# Side-chain replacements in a minibinder against a LytTR-type domain

The target was an HTH LytTR-type domain-containing protein from *Paucilactobacillus*.

Target sequence: MKVNFHQDKSLLDNEMVVEVSANQLSQPVIDLIKTLSNDNYSSKVLPITIDDKTKMIQFKDIIAIEVLKTDLTIVTNSQIFEVKGQLKNMLSKLPIESFAQVSKSAIINLDHLQSIEAGFSGNMVAILSHQVKMGISRKYLSDLKLKLRM

Starting minibinder sequence: MKIEIDLTEEEAEAFMRAHQRYFTAFLLEIMEKNGDGELDEEDKRITRIMNRMYLKIYFALQEFKKENAQ

In silico complex, binder last:
């Protein structure tokens, strides 16, 4: 596969165009196009249902998600939402590159992670925007370290 | 049911500062109960409440500052 860069000053500063050229529209080409366009507007929000109404929460506004039994709490920059559900189903709806599970009961947004504080026993606490704090359990720590060290 | 409390800006800021200093140490302490650092149900509930209380006061203080512009 050849990849070329072409500067086009008629585009906006944050705009790009990707052209895929192939002999035919095969399934691998279709999958590539879907992967490249998966970053559209509908993939930037999390739909939740509150009182039979759907509310759209932008991923960038989510600081953390935690669960107590079946009660999910979604902490955002401006308010807290409470919905019924399971943490694993919520995780499947979030962009994998930006969100990480840090315990059996908590997901954090890495874009809101400000620092990690360590205790003597190796337990760690994530410090997020607005001083939101989540414990990082040992089972999830190695995956989190990999995402942060790149 | 709703509890209403009158707080001055100074009282809210003092509470938030004290909470910030205490909460990290508290959370590390209760994580020691289990070898894997997971919290039991009661400690999850308390931790959620501590985060919520801080945020409620924080959001209220930000709204107060917007309305007064001084």

All structures and outcomes described here came from computational prediction, and none was measured in an experiment.

## Step 1: Q20D, T24K and E41F

With Q20D and T24K in helix 1 and E41F in helix 2, the design ranked about the same as the start, which was retained. Binder Asp20 formed a salt bridge with target Lys133, and binder Lys24 formed another with target Glu117. However, the original residues' hydrogen bonds to target Gln131 and Lys133 disappeared, so the new charge pairs may only have compensated. Binder Phe41 lay against target Leu68, as the glutamate had, and also reached Lys69.

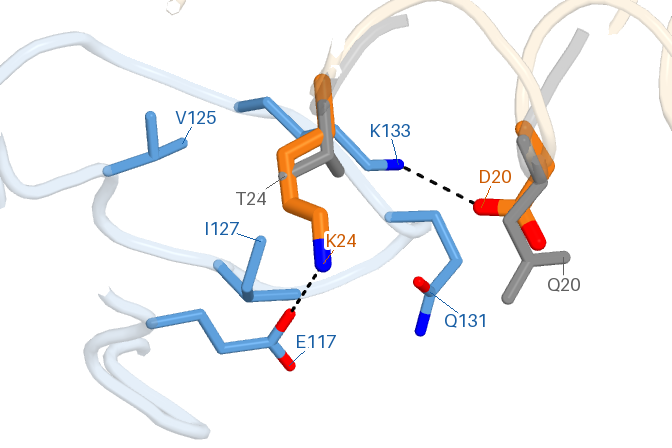
T24K and Q20D near target Glu117, Gln131 and Lys133, with old side chains gray, new ones orange and target residues blue. Throughout, dashed lines are the polar contacts of just the one model drawn; some don't hold up in repeat predictions, and the text doesn't count them.

## Step 2: R48S and F59W

The helix 2 replacements R48S and F59W were predicted to improve binding, and both were carried forward. Binder Ser48 gave up the arginine's salt bridge with target Glu82 but hydrogen-bonded to Glu66. Binder Trp59 kept the phenylalanine's contacts with the target's Asn77–Gln79 loop, extended to Ile80 and hydrogen-bonded to the Asn77 backbone. Tryptophan offers a broader ring and an NH donor, which plausibly suited this loop, although either replacement could have produced the gain.

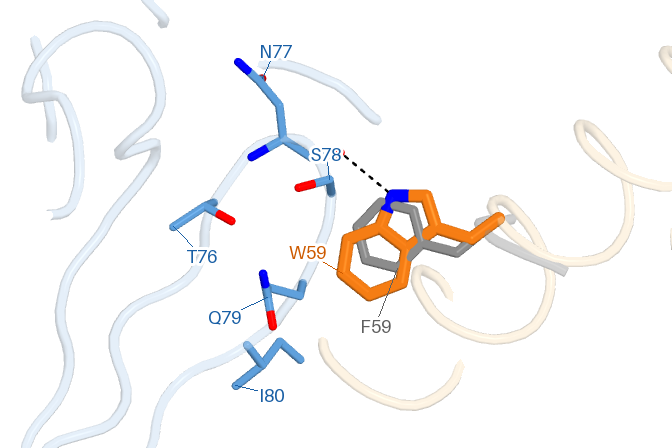
F59W beside target residues Thr76 to Ile80.

## Step 3: F23Y and E38F

Combining F23Y in helix 1 with E38F in the loop between the helices made the design rank far worse than the best design so far. Binder Tyr23 rested against target Lys133 much as phenylalanine had. Binder Glu38, however, had fitted against target Ser103, Lys104 and Ser137, hydrogen-bonding to the Lys104 backbone and to Ser137. Phe38 could not supply those bonds and held no lasting contact, making it the likelier cause.

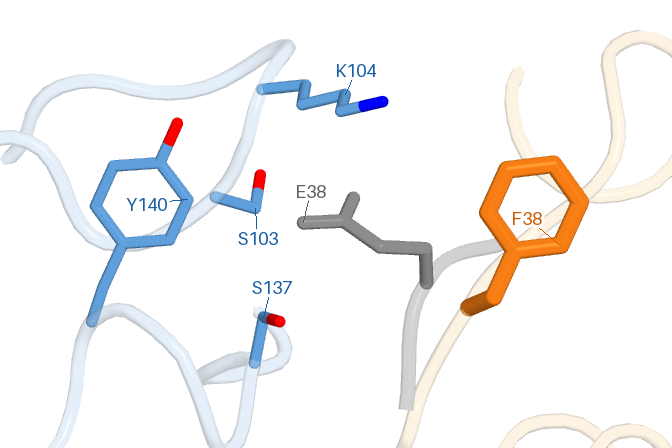
E38F with target Ser103, Lys104, Ser137 and Tyr140.

## Step 4: E29A, K44R and K56R

A design with E29A in helix 1 and K44R and K56R in helix 2 was predicted to bind better, and it became the best design so far. The contacts did not clearly explain why. Binder position 29 stayed off the interface, Arg44 only grazed target Val67, Leu68 and Ser105, where lysine had lain against the latter two, and Arg56 just reached target Ile80. Elsewhere, binder His19 gained a hydrogen bond to the target Gln131 backbone. Alanine and arginine both suit helices, so an indirect effect was possible.

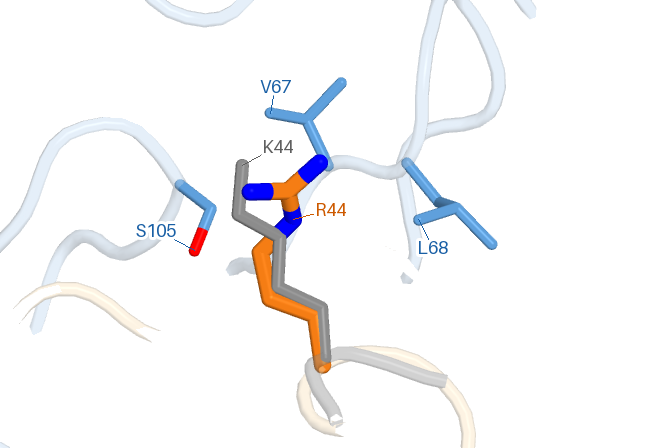
K44R with target Val67, Leu68 and Ser105.

## Step 5: F23M, L28F and T47A

F23M and L28F in helix 1, together with T47A in helix 2, left predicted binding essentially unchanged and were not adopted. Binder Met23 preserved the contact with target Lys133, suggesting that a ring was unnecessary there. Binder Phe28 covered the leucine's patch, target Gly119 and Asn123–Val125, and spread to Glu117 and Ala118 without evident benefit. Neither residue at binder position 47 engaged the target.

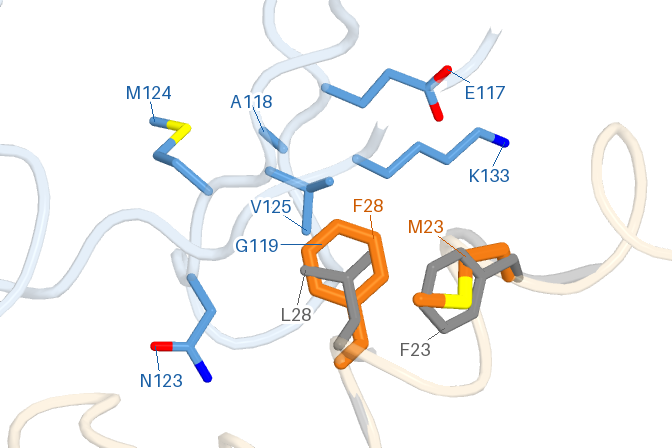
L28F and F23M with target Glu117–Gly119, Asn123–Val125 and Lys133.

## Step 6: M1G and E32A

After M1G at the amino terminus and E32A in helix 1, the ranking hardly moved, and the best design so far stood. Binder residue 1 lay outside the interface in both forms. Binder Glu32 had hydrogen-bonded to target Ser121 and Asn123, whereas alanine merely brushed Asn123. Those bonds appeared dispensable, perhaps because water could satisfy the same groups.

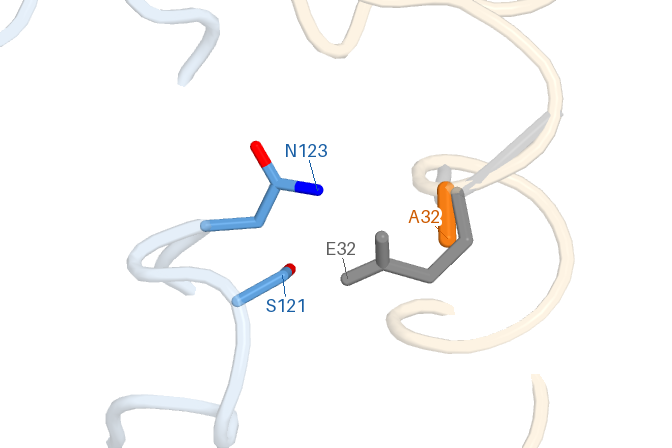
E32A with target Ser121 and Asn123.

## Step 7: Q20Y, T24F and Y58R

Q20Y and T24F in helix 1, with Y58R in helix 2, were predicted to impair binding. Binder Tyr20 and Phe24 still touched target Gln131 and Val125, respectively, but both positions lost their hydrogen bonds to target Lys133. The bond from binder His19 to the target Gln131 backbone also vanished. Binder Arg58 added a hydrogen bond to target His130, yet this apparently could not offset the exchange of polar contacts for aromatic bulk.

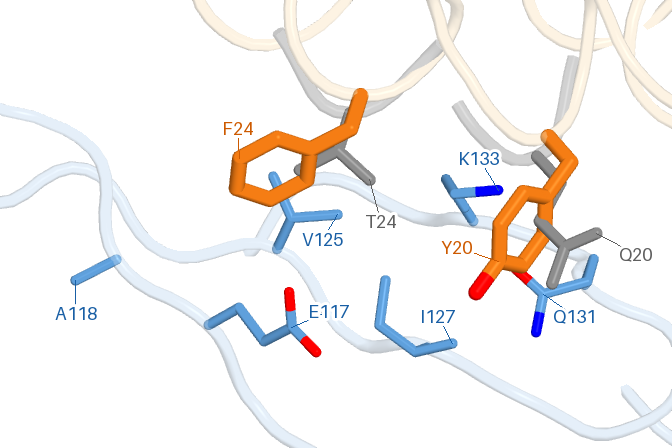
T24F and Q20Y with target Glu117, Val125, Gln131 and Lys133.

## Step 8: F23Y and E38A

Pairing F23Y with E38A produced a design that ranked worse. Binder Tyr23 again kept the contact with target Lys133. Binder Ala38 lost the glutamate's hydrogen bonds and retained only a faint contact with target Ser137, while binder Arg44 sat near the like charge of target Lys104. Since a small side chain also came with a decline, bulk alone seemed unlikely to explain step 3, although both designs shared F23Y.

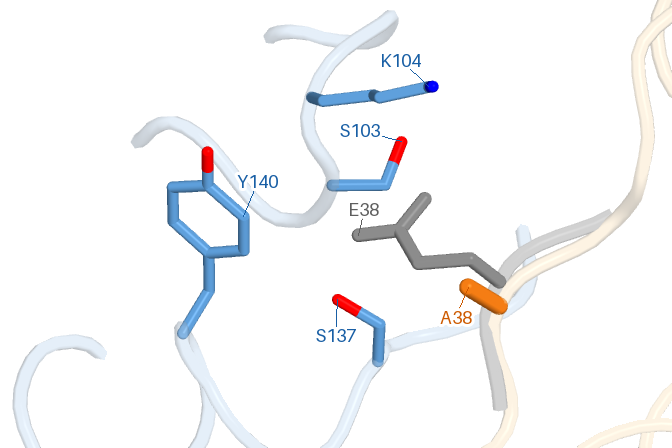
E38A with target Ser103, Lys104, Ser137 and Tyr140.

## Step 9: L28Y and E38N

With L28Y and E38N, the design was predicted to bind much worse. Binder Tyr28 gained hydrogen bonds to the backbone of target Glu117 and Gly119 but lost touch with Met124. Binder Asn38 still bonded to target Ser137, yet no longer engaged Ser103 or Lys104. A shorter, neutral amide seemed a poor substitute for glutamate, though the tyrosine may have contributed.

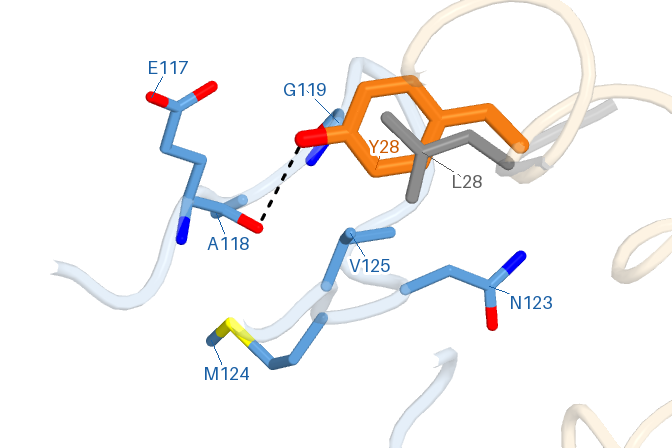
L28Y with target Glu117–Gly119 and Asn123–Val125.

## Step 10: E38N and R56M

E38N combined with R56M also ranked far worse. This time binder Asn38 leaned against target Lys104 without the glutamate's hydrogen bonds, and binder Met56 lost the arginine's slight contact with target Ile80. A large decline with Asn38 and without Tyr28 strengthened the case against changing position 38.

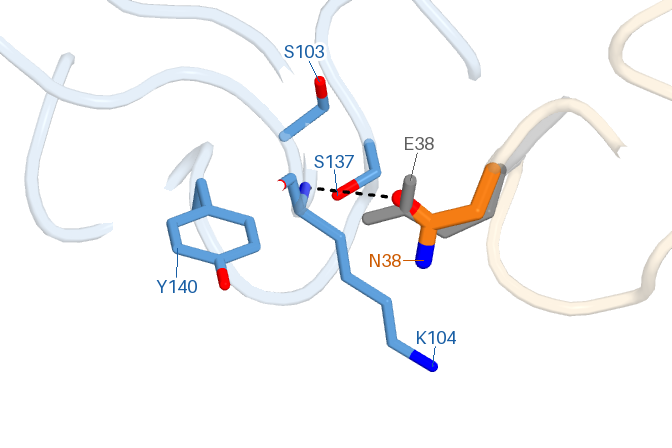
E38N with target Ser103, Lys104, Ser137 and Tyr140.

## Step 11: D36H and Y54P

The loop replacement D36H and the helix 2 replacement Y54P were predicted to impair binding. Binder His36 kept the backbone-to-backbone hydrogen bond with target Arg138, an interaction that needs no particular side chain. Binder Pro54 lost the tyrosine's contacts with target His130 and Gln131. Because proline also lacks the backbone NH that sustains a helix, it was the more probable cause.

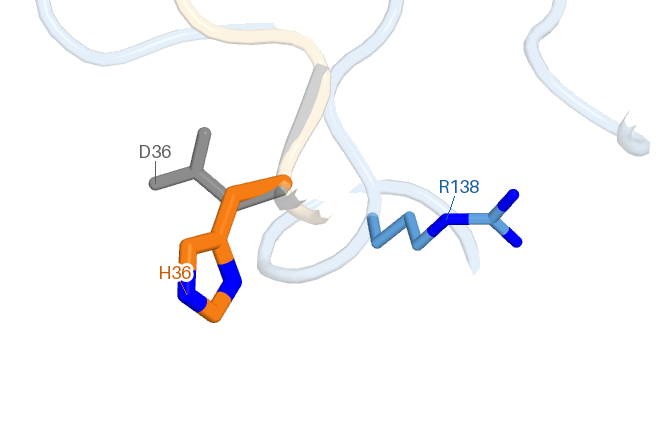
D36H beside target Arg138.

## Step 12: Q20M, N51S and R56F

The design carrying Q20M, N51S and R56F ranked worse. Binder Met20 still lay against target Gln131, but its backbone no longer bonded to Lys133. In helix 2, binder Asn51 had touched target Val132 and hydrogen-bonded to the Lys133 backbone, and serine, apparently too short, did neither. Binder Phe56 made fuller contact with target Ile80, which seemingly did not repay these losses.

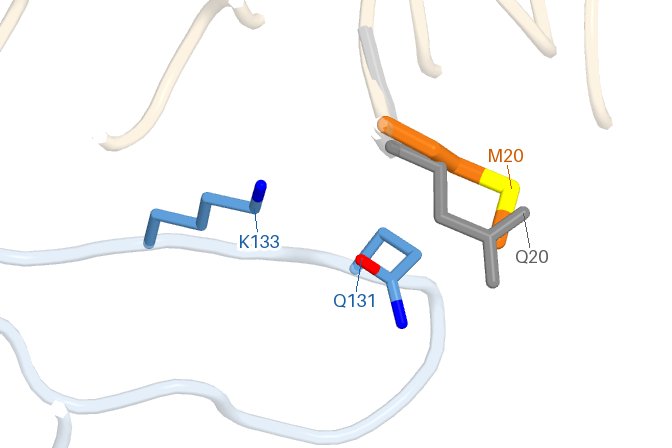
Q20M with target Gln131 and Lys133.

## Step 13: L27E, E38D and R45I

Predicted binding became much worse with L27E, E38D and R45I. Binder Leu27, in helix 1, had covered target Val125 and Lys133–Gly135. Glu27 bonded to the Gly135 backbone but lost Lys133 and placed a charge against nonpolar Val125 and Met134. Binder Asp38 touched only target Lys104, without hydrogen bonds, suggesting that this position needed length as well as charge. Binder Ile45 preserved the arginine's contact with target Leu68.

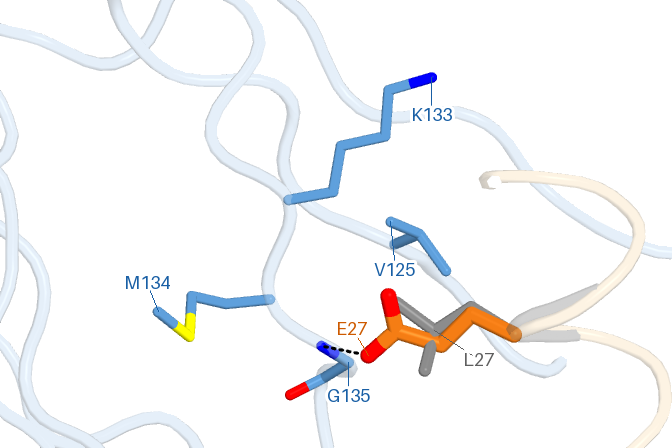
L27E with target Val125 and Lys133–Gly135.

## Step 14: E32D and R56A

E32D and R56A together ranked worse than the best design so far. Binder Asp32 kept the hydrogen bonds to target Ser121 and Asn123, while binder Ala56 lost only a marginal contact with target Ile80. These direct contacts explained little. The loss of the nearby salt bridge between binder Arg52 and target Glu82 may have mattered, as may aspartate's poor fit to helices.

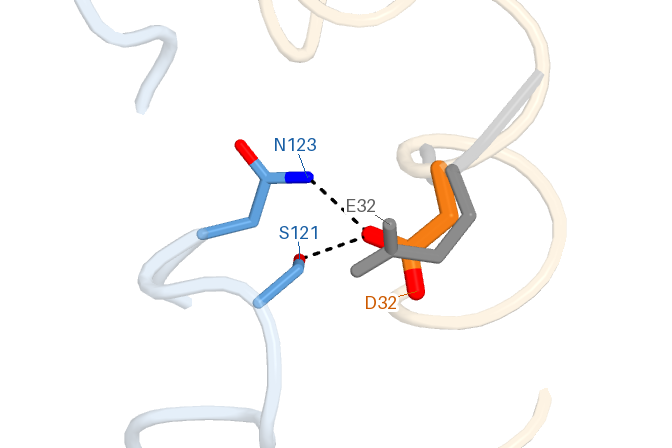
E32D with target Ser121 and Asn123.

## Step 15: N51P and Y58H

The helix 2 pair N51P and Y58H was predicted to impair binding severely. Binder Pro51 lost the asparagine's contact with target Val132 and its bond to the Lys133 backbone, and it may have distorted the helix. Binder His58 only skimmed target His130, against which tyrosine had rested. As in step 12, replacing Asn51 accompanied a decline, though its share could not be separated.

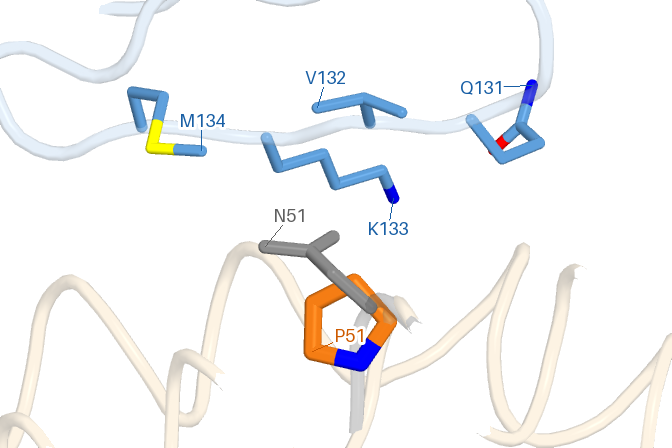
N51P with target residues Gln131 to Met134.

## Step 16: Q20N, E32A and Y58L

Q20N, E32A and Y58L made no appreciable difference to the ranking and were not kept. Binder Asn20 retained the contact with target Gln131 and the backbone hydrogen bond to Lys133, and binder Leu58 took over the tyrosine's place against target His130. Binder Ala32 again gave up the glutamate's hydrogen bonds with no evident cost.

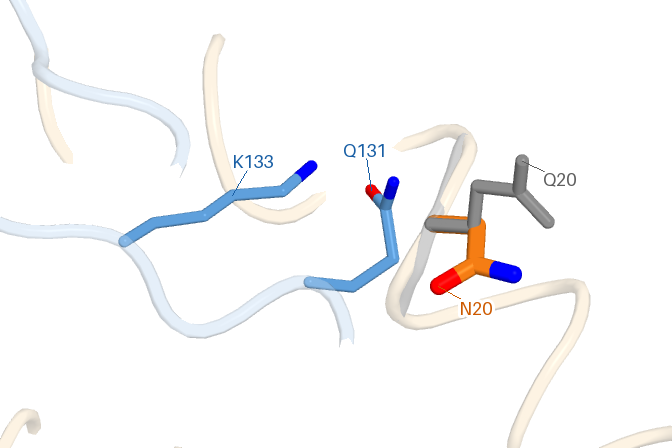
Q20N with target Gln131 and Lys133.

## Step 17: R44E and S48H

With R44E and S48H in helix 2, the design was predicted to bind worse. Binder Glu44 gained a hydrogen bond to target Ser105, but binder His48 touched target Glu66 without the serine's hydrogen bond. Binder Arg52 also switched its salt bridge from target Glu82 to Glu66. This rearrangement may have outweighed the new bond, and it echoed the loss of the Glu82 pairing in step 14.

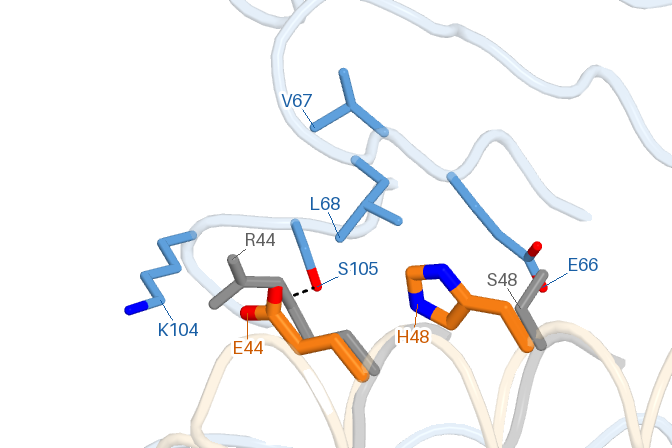
R44E and S48H with target Glu66–Leu68, Lys104 and Ser105.

## The final design

The best design overall came from step 4 and carried E29A, K44R, R48S, K56R and F59W. It ranked better than the start, and its interface was predicted with confidence.

Final sequence: MKIEIDLTEEEAEAFMRAHQRYFTAFLLAIMEKNGDGELDEEDRRITSIMNRMYLRIYWALQEFKKENAQ

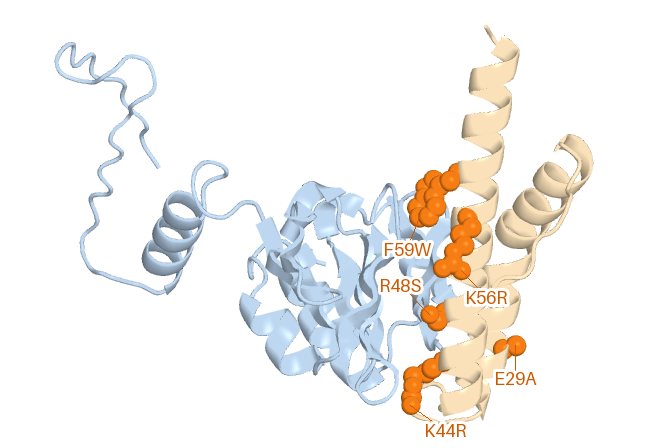
The whole final complex, with the target pale blue, the binder pale orange and side chains that differ from the start as orange spheres.

## What this target wants from a binder

Because every step combined replacements, the preferences at single positions remained inferences. The predictions most consistently favored glutamate at binder position 38, bonded to the target Lys104 backbone and Ser137. Every design with another residue there ranked worse, even the one with aspartate.

Along the target's Gln131–Gly135 strand, they favored polar residues at binder positions 20 and 24, nonpolar Leu27, and Asn51 reaching the Lys133 backbone. Binder position 28 accepted leucine or phenylalanine over target Val125, position 23 phenylalanine or methionine, and position 58 tyrosine or leucine against target His130. Further along the interface, the favored arrangement placed binder Ser48 at target Glu66, Arg52 at Glu82, Tyr54 at His130 and Trp59 on the Asn77 loop. Arginines at binder positions 44 and 56 belonged to the best design despite their slight contacts, whereas the hydrogen bonds of binder Glu32 appeared optional.

The predictions disfavored designs with proline within helix 2, a charge at position 27, aromatic rings at both 20 and 24, or new contacts gained at the expense of the hydrogen bonds made by binder Glu38 and Asn51.